Nanobody variants against head decoration protein

The starting design was a 120-residue nanobody that sat against head decoration protein mainly through CDR2 and the neighbouring framework, with support from CDR1 and CDR3. All structures and binding outcomes here were computed, not measured.

Target sequence: MDQFGQNAFAPGMKSALFVPDQLVAGTLQLVTDTGVITGGAFKRGTVLGLVTASGKYTQCVKTAEDGSQAPVAILADNVDASSSDQNGGLYLMGEFNQHRVIFDNSWTVADLKKSLRPLAIFLKDSGQAPVTTS

Starting design: QVQLVESGGGLVQAGGSLRLSCAASGSFSGNYAFGWYRQAPGKQRELVAAINIPGLAAYGDFVKGRFTISRGNAKNTVYLQMNSLSVEDTAVYYCAAFPRGTATDYFHYWGQGTQVTVSS

A model of the two together, with the target as the first chain:
Amino acid sequence: MDQFGQNAFAPGMKSALFVPDQLVAGTLQLVTDTGVITGGAFKRGTVLGLVTASGKYTQCVKTAEDGSQAPVAILADNVDASSSDQNGGLYLMGEFNQHRVIFDNSWTVADLKKSLRPLAIFLKDSGQAPVTTS
Amino acid sequence: QVQLVESGGGLVQAGGSLRLSCAASGSFSGNYAFGWYRQAPGKQRELVAAINIPGLAAYGDFVKGRFTISRGNAKNTVYLQMNSLSVEDTAVYYCAAFPRGTATDYFHYWGQGTQVTVSS
């Protein structure tokens, strides 16, 4: 029935499609915010760091020295900030499938788990999705 | 080194309430994120509630508004107020503390657990 099918509200979201992509894992409800994304085009699930001088979010690269080397959030939707900064949705807390999180090759998943845990961003080794009935 | 001690578990009738407490002790100098986890027999440990260093709280979807995580005044104590308990909430409940990330890669401490048993 179409009455309530696609009417979920997502603050800061427009027509973004939440693909049931197994990024979100577990049962912990997500805590979200918005922020300014800079410095590239990034897909949903990208681990972000915060550039200290600008207060903007970009891809977390472990070897960076501008503050963004420390992971702080997970990007909630695709954002193309390659030509200009864009507003983007952020997951600030939640449980996520470590196999669907996107991170720079400077990171291992083990190191990312440790760095994200104090933020209550928990990466899990999620199994296969159960069979669903139609 | 940090030690976590849970308390407040016990036997309670369905529909009842319990308040779990977790006190962190030992040498710690910073804020921690805290989590409450539970593990029922034959099931995996699952996250019930978390409160991060900035103070944001989140809950497992099975909580459905029945539980509340909060910090104590001293910031080294965390509580889980559990209302409208059902038999499915029977489990050992564990407190976990997650220090701010460090270069040493240590990352969390666990308590010993406190048993919550909900009778029908």
């Amino acid at each position: 029935m179409d009455q309530f099918g696609q009417n979920a509200f997502a603050p800061g979201m427009k027509s973004a499609l939440f693909v049931p992509d197994q990024l979100v894992a577990g049962t912990l409800q997500l805590v979200t915010d918005t922020g300014v994304i800079t410095g590239g085009a990034f897909k949903r699930g990208t681990v972000l760091g915060l550039v200290t001088a600008s207060g903007k979010y970009t891809q977390c690269v472990k070897t960076a020295e501008d503050g963004s080397q420390a992971p702080v959030a997970i990007l909630a939707d695709n954002v193309d900030a390659s030509s200009s900064d864009q507003n983007g949705g952020l997951y600030l807390m939640g449980e996520f499938n470590q196999h669907r999180v996107i991170f720079d090759n400077s990171w291992t998943v083990a190191d990312l788990k440790k760095s994200l845990r104090p933020l209550a961003i928990f990466l899990k080794d999620s199994g296969q999705a159960p069979v669903t009935t139609s | 080194q940090v030690q976590l001690v849970e308390s407040g578990g016990g036997l309670v009738q369905a529909g009842g309430s319990l308040r779990l407490s977790c006190a962190a002790s030992g040498s710690f100098s910073g804020n921690y994120a805290f989590g409450w986890y539970r593990q029922a027999p034959g099931k995996q440990r699952e996250l019930v509630a978390a409160i991060n260093i900035p103070g944001l709280a989140a809950y497992g979807d099975f909580v459905k508004g029945r539980f509340t995580i909060s910090r104590g005044n001293a910031k080294n104590t965390v509580y889980l107020q559990m209302n409208s308990l059902s038999v499915e909430d029977t489990a050992v409940y564990y407190c976990a503390a997650f220090p701010r990330g460090t270069a040493t890669d240590y990352f969390h401490y666990w308590g010993q657990g406190t048993q919550v048993t909900v009778s029908s």

Numbering is sequential along each chain and follows no antibody scheme. In CDR2, binder Ala50, Asn52, Ile53, Leu56 and Ala58 covered a largely hydrophobic surface that included target Leu28, Met93, Pro118 and Phe122. Binder Ala33, Leu47 and Phe98 added further packing, while Tyr59 and Asp61 made backbone hydrogen bonds to target Gln29 and Thr27, respectively.

Variant 1. Changing binder asparagine 52 to tryptophan gave a poorer predicted binder than the start. The asparagine had rested against target Met93, Leu119 and Ala120. The variant could not be placed reliably, but the indole may have been too large for that space.

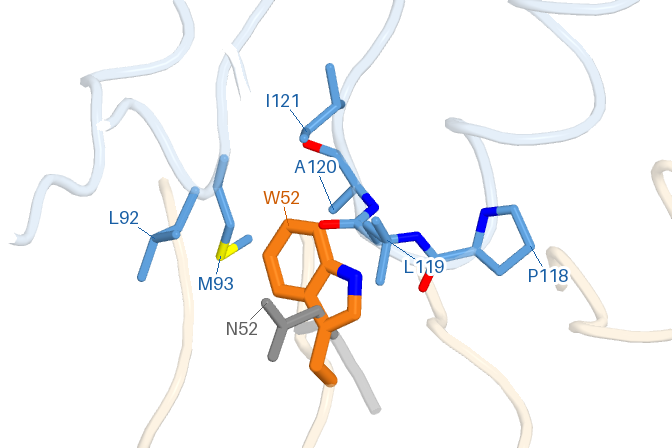
Asparagine 52 (gray) to tryptophan (orange), overlaid on the earlier pose, with target residues including Met93, Leu119 and Ala120 in blue. The close-ups each come from a single predicted structure, whose polar contacts are dashed; only those that persist from model to model count as bonds in the text.

Variant 2. In CDR3, phenylalanine 98 to leucine made the nanobody a poorer predicted binder. The ring had lain against target Arg117 and Phe122, and no dependable pose emerged without it. Leucine is hydrophobic but lacks the flat aromatic face that can suit both partners.

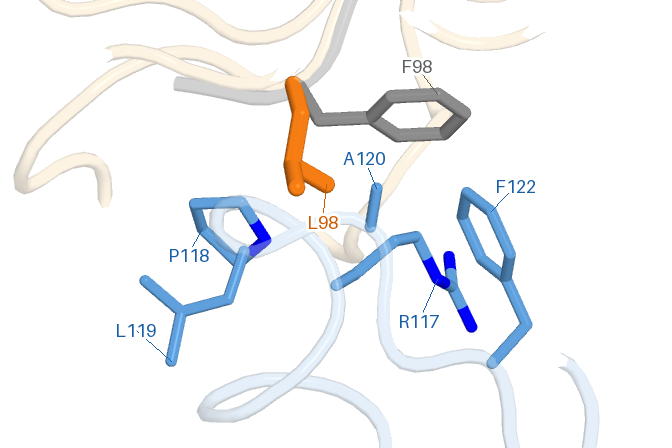
Phenylalanine 98 to leucine, overlaid on the earlier pose near target Arg117 and Phe122.

Variant 3. With binder phenylalanine 98 changed to isoleucine, the result was a poorer predicted binder. Its placement was uncertain, but a chain that branches near the backbone may have covered target Arg117 and Phe122 less well than the ring.

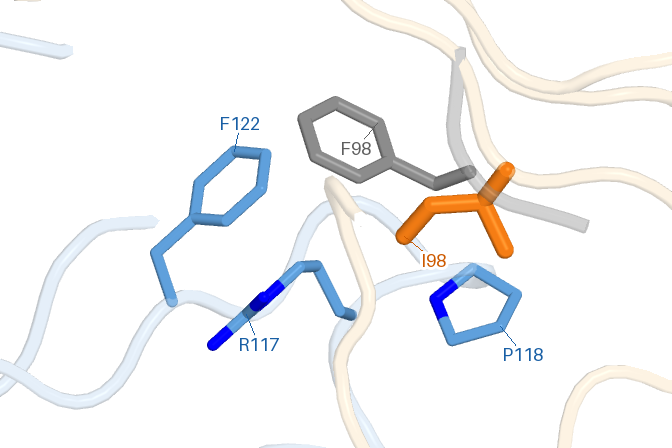
Phenylalanine 98 to isoleucine, overlaid on the earlier pose near target Arg117 and Phe122.

Variant 4. Editing binder phenylalanine 98 to valine produced a poorer predicted binder. The new contacts could not be established, although valine was probably too short to span target Arg117 and Phe122.

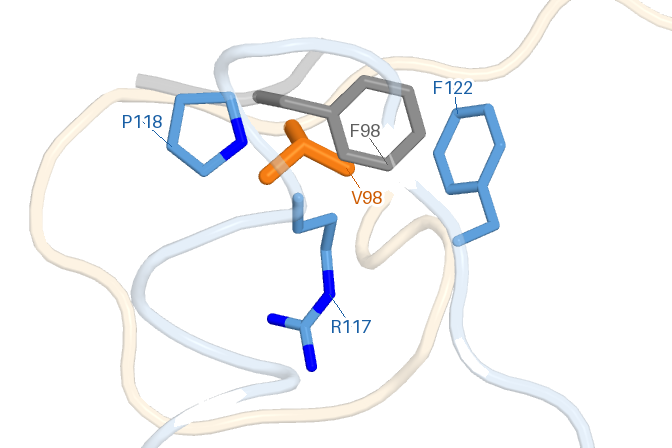
Phenylalanine 98 to valine, with target Arg117, Pro118 and Phe122.

Variant 5. The CDR2 edit of leucine 56 to phenylalanine yielded a poorer predicted binder. Leucine had fitted against the target strand at Leu92 and Met93. No trustworthy arrangement was found for the variant, and since both side chains are hydrophobic, size or shape was the likelier cause.

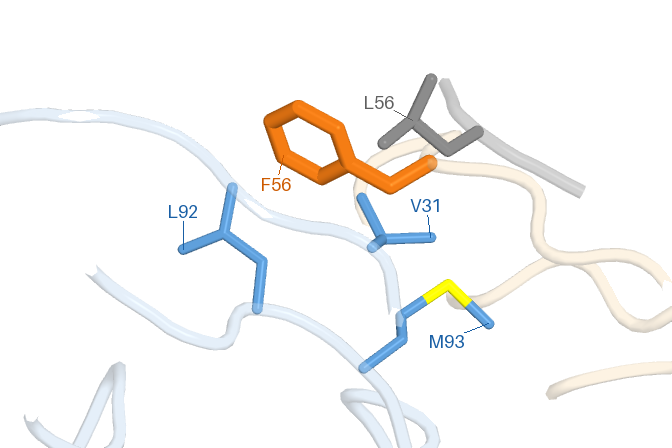
Leucine 56 to phenylalanine, with target Val31, Leu92 and Met93.

Variant 6. Changing CDR3 arginine 100 to tyrosine led to a poorer predicted binder. Arginine had only grazed target Pro118 and the variant's position was unresolved, so the contacts did not explain the result.

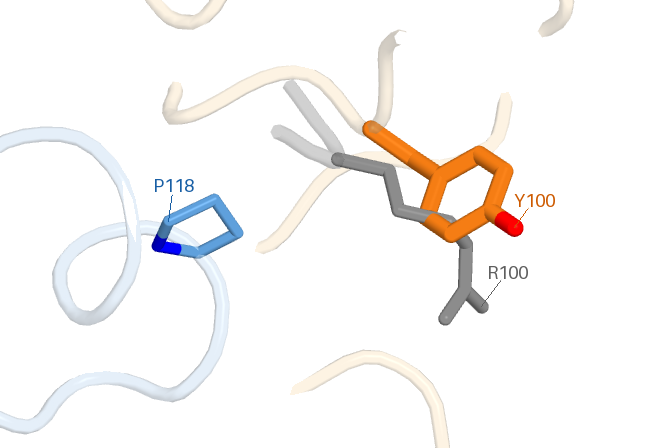
Arginine 100 to tyrosine, overlaid on the earlier pose near target Pro118.

Variant 7. Binder phenylalanine 98 to serine resulted in a poorer predicted binder. The pose was unreliable, but a small polar group would offer little packing surface to target Arg117 and Phe122. Together with the aliphatic replacements, this suggested a need for the ring's size or aromatic character.

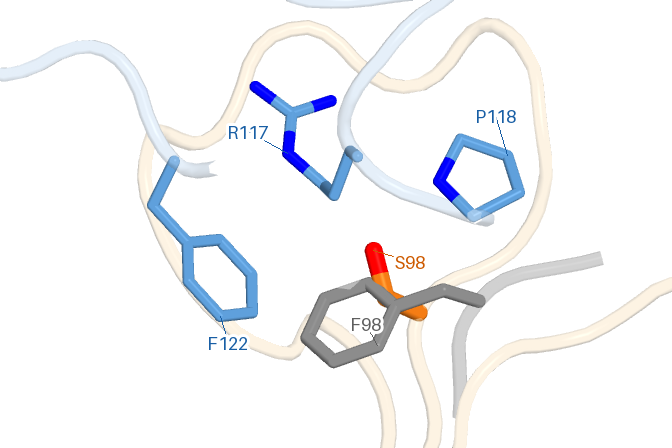
Phenylalanine 98 to serine, with target Arg117, Pro118 and Phe122.

Variant 8. When CDR1 alanine 33 was changed to phenylalanine, the design became a poorer predicted binder. The methyl group had met target Pro118, possibly leaving no room for a ring, though the new complex was too uncertain to confirm this.

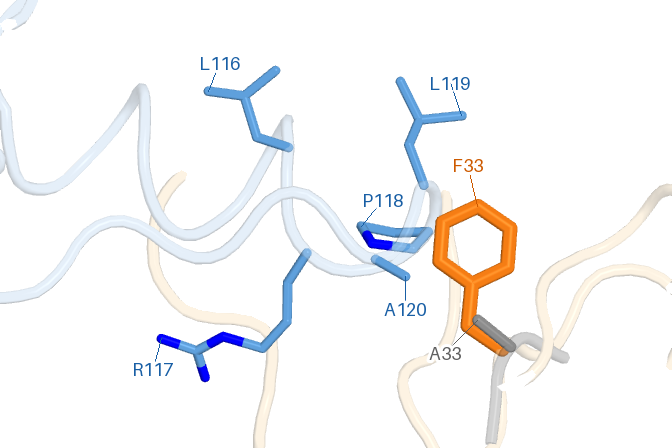
Alanine 33 to phenylalanine, overlaid on the earlier pose near target Arg117, Pro118 and Leu119.

Variant 9. Editing binder arginine 100 to leucine gave a poorer predicted binder. It had no well-defined pose, and arginine's marginal contact with target Pro118 again offered no explanation. Leucine and tyrosine both removed a positive charge, which may have mattered to the loop.

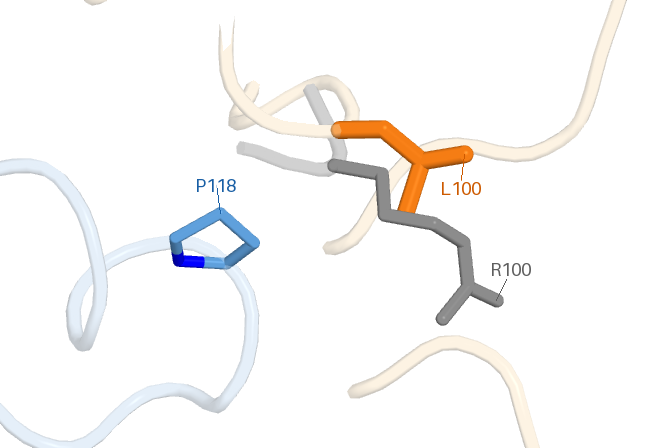
Arginine 100 to leucine, overlaid on the earlier pose near target Pro118.

Variant 10. The nanobody with asparagine 52 changed to histidine was a poorer predicted binder, so the start remained the best design so far. As with tryptophan, no firm placement emerged. The site beside target Met93, Leu119 and Ala120 appeared to prefer a compact amide to either ring.

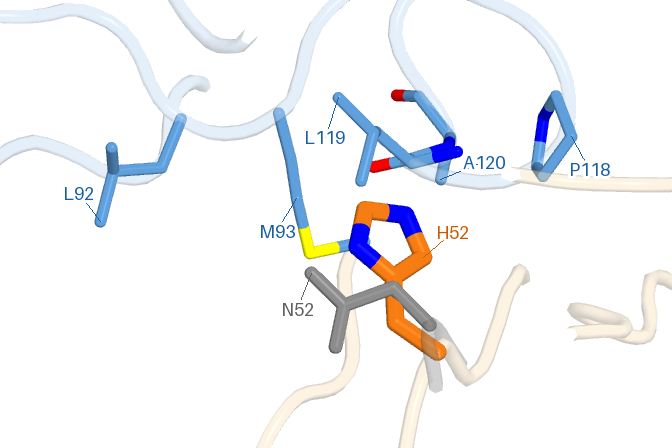
Asparagine 52 to histidine, overlaid on the earlier pose near target Met93, Leu119 and Ala120.

Variant 11. Changing CDR3 histidine 108 to aspartate gave a better predicted binder, and the edit was carried forward. Neither residue touched the target consistently in this comparison, so direct contacts did not account for the gain. The negative charge may have complemented the target helix bearing Lys114 and Arg117.

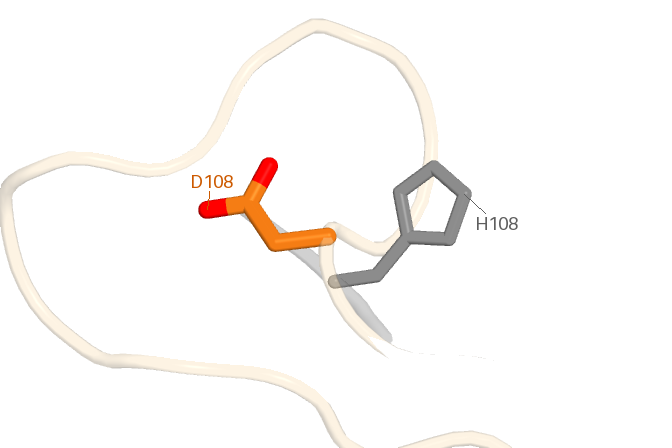
Histidine 108 to aspartate, with the earlier binder overlaid on the new pose and no target residue near enough to draw.

Variant 12. In CDR2, tyrosine 59 to tryptophan produced a far poorer predicted binder than variant 11. The backbone hydrogen bond to target Gln29 survived, but packing was lost between binder Ala50 and target Phe122, and between binder Asp61 and target Thr27. The larger ring may have shifted how this face of the nanobody sat.

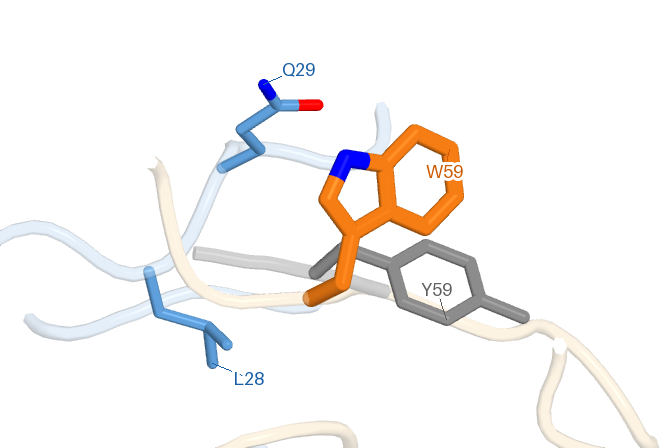
Tyrosine 59 to tryptophan, with target Leu28 and Gln29.

Variant 13. With CDR3 glycine 101 changed to proline, the design was a better predicted binder and became the best design so far. Glycine had only brushed target Lys114, whereas proline settled against both Lys114 and Ser115. Its ring supplied a surface to meet the helix and probably also stiffened the loop.

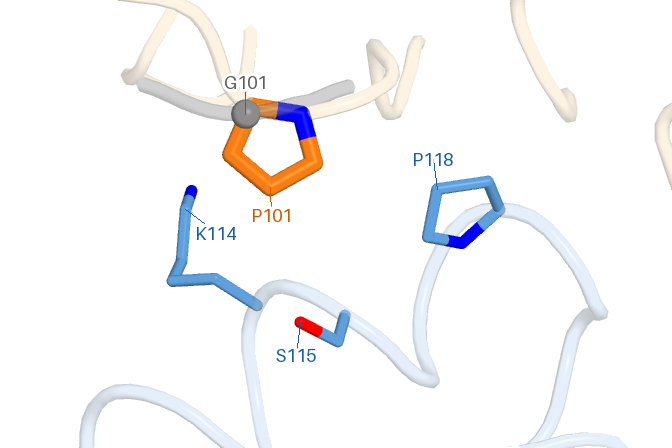
Glycine 101 to proline, with target Lys114, Ser115 and Pro118.

Variant 14. Binder tyrosine 59 to asparagine yielded a better predicted binder than variant 13, and the edit was kept. The backbone bond to target Gln29 persisted. Binder Leu56 regained contact with target Met93, while binder Ala58 exchanged target Met93 for Gln29. Given the tryptophan result, less bulk at position 59 may have let CDR2 seat more comfortably.

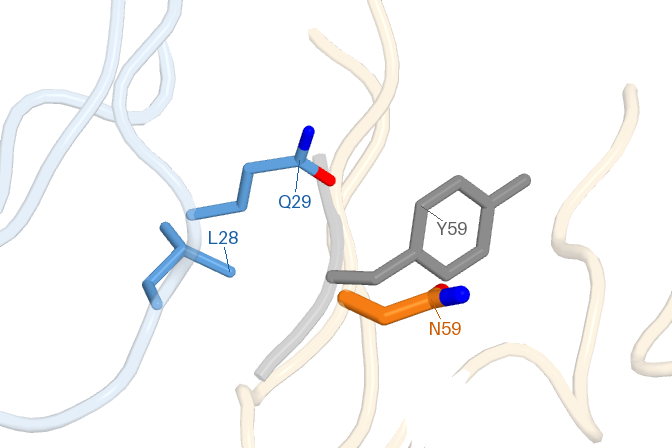
Tyrosine 59 to asparagine, with target Leu28 and Gln29.

Variant 15. The CDR3 edit of proline 99 to isoleucine made a far poorer predicted binder than variant 14. Proline had lightly touched target Lys114 and Pro118, and isoleucine grazed only Pro118. Binder Arg100 gained hydrogen bonds to target Ser115, which binder Tyr106 now also contacted. However, binder Pro101 lost its packing against target Lys114 and Ser115, and binder Leu56 left target Met93. Proline 99 probably maintained a loop shape worth more than the new bonds.

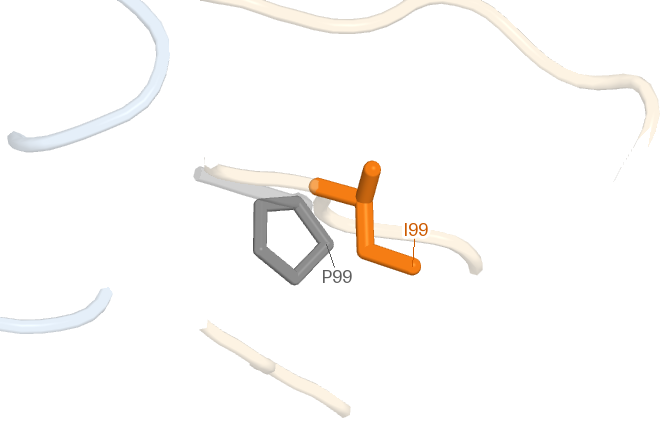
Proline 99 to isoleucine, with no target residue near enough to draw.

Variant 16. Changing CDR2 alanine 58 to tryptophan gave a far poorer predicted binder than the best design so far. Alanine had been tucked against target Leu28 and Gln29. The variant had no reliable pose, but an indole could have crowded this loop and disturbed the adjacent backbone bonds.

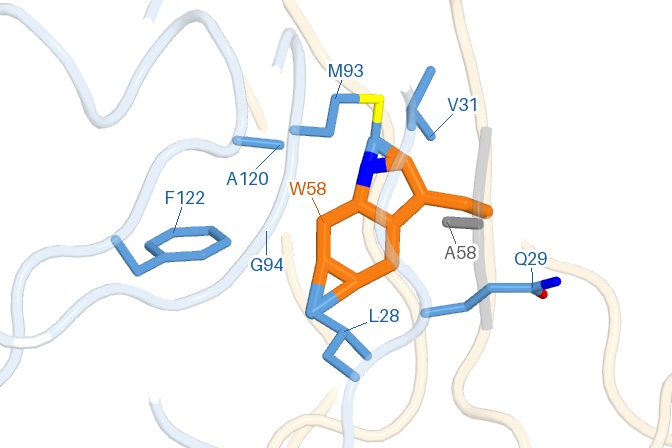
Alanine 58 to tryptophan, with target residues including Leu28, Gln29 and Met93.

Variant 17. In CDR1, alanine 33 to glutamate left the design a far poorer predicted binder. Glutamate kept the contact with target Pro118 and reached Ala120. Meanwhile, binder Asn52 lost target Ala120, and binder Ala50 and Phe98 both lost target Phe122. Added bulk, shared with the phenylalanine edit here, was a plausible cause, perhaps compounded by a charge on a nonpolar surface.

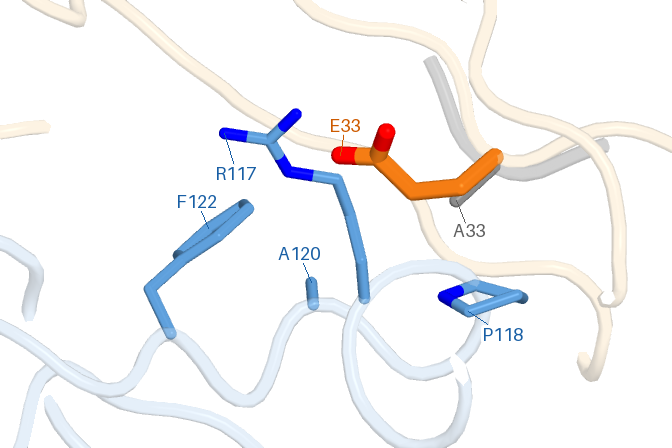
Alanine 33 to glutamate, with target Arg117, Pro118, Ala120 and Phe122.

The best design overall was variant 14, which combined histidine 108 to aspartate, glycine 101 to proline and tyrosine 59 to asparagine. It was a far better predicted binder than the start, with a confidently modelled interface.

Final design: QVQLVESGGGLVQAGGSLRLSCAASGSFSGNYAFGWYRQAPGKQRELVAAINIPGLAANGDFVKGRFTISRGNAKNTVYLQMNSLSVEDTAVYYCAAFPRPTATDYFDYWGQGTQVTVSS

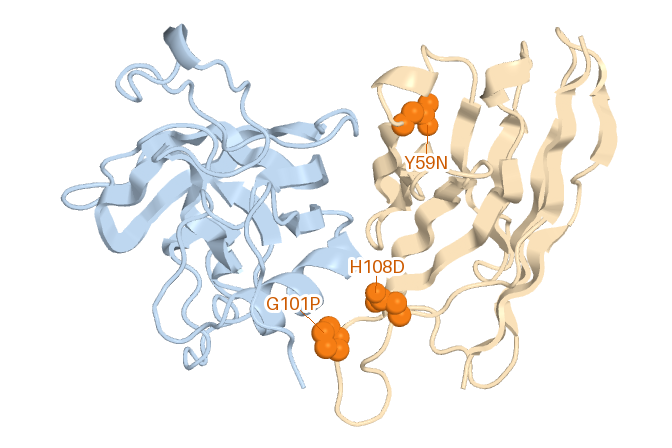
The whole final complex, with the target pale blue, the binder pale orange and the edited side chains Asn59, Pro101 and Asp108 as orange spheres.

In this model, binder Asp108 formed salt bridges with target Lys114 and Arg117, although these were not evident when it was introduced. Binder Tyr106 also engaged target Lys114, and binder Asn52 and Ile53 hydrogen-bonded to the target backbone at Leu119 and Pro118, respectively.

For this target, the predictions favored a close fit over the hydrophobic surface: alanine at binder positions 33 and 58, a compact amide at 52, leucine at 56 and phenylalanine at 98. They favored backbone bonds from binder positions 59 and 61 to the target loop, with asparagine preferred to an aromatic residue at 59. Along the target helix, they favored a CDR3 with prolines at 99 and 101, arginine retained at 100 and an acidic side chain at 108. The edits to avoid were added bulk at binder positions 33, 52, 56, 58 and 59, loss of the ring at 98 or 99, and hydrophobic replacements at 100.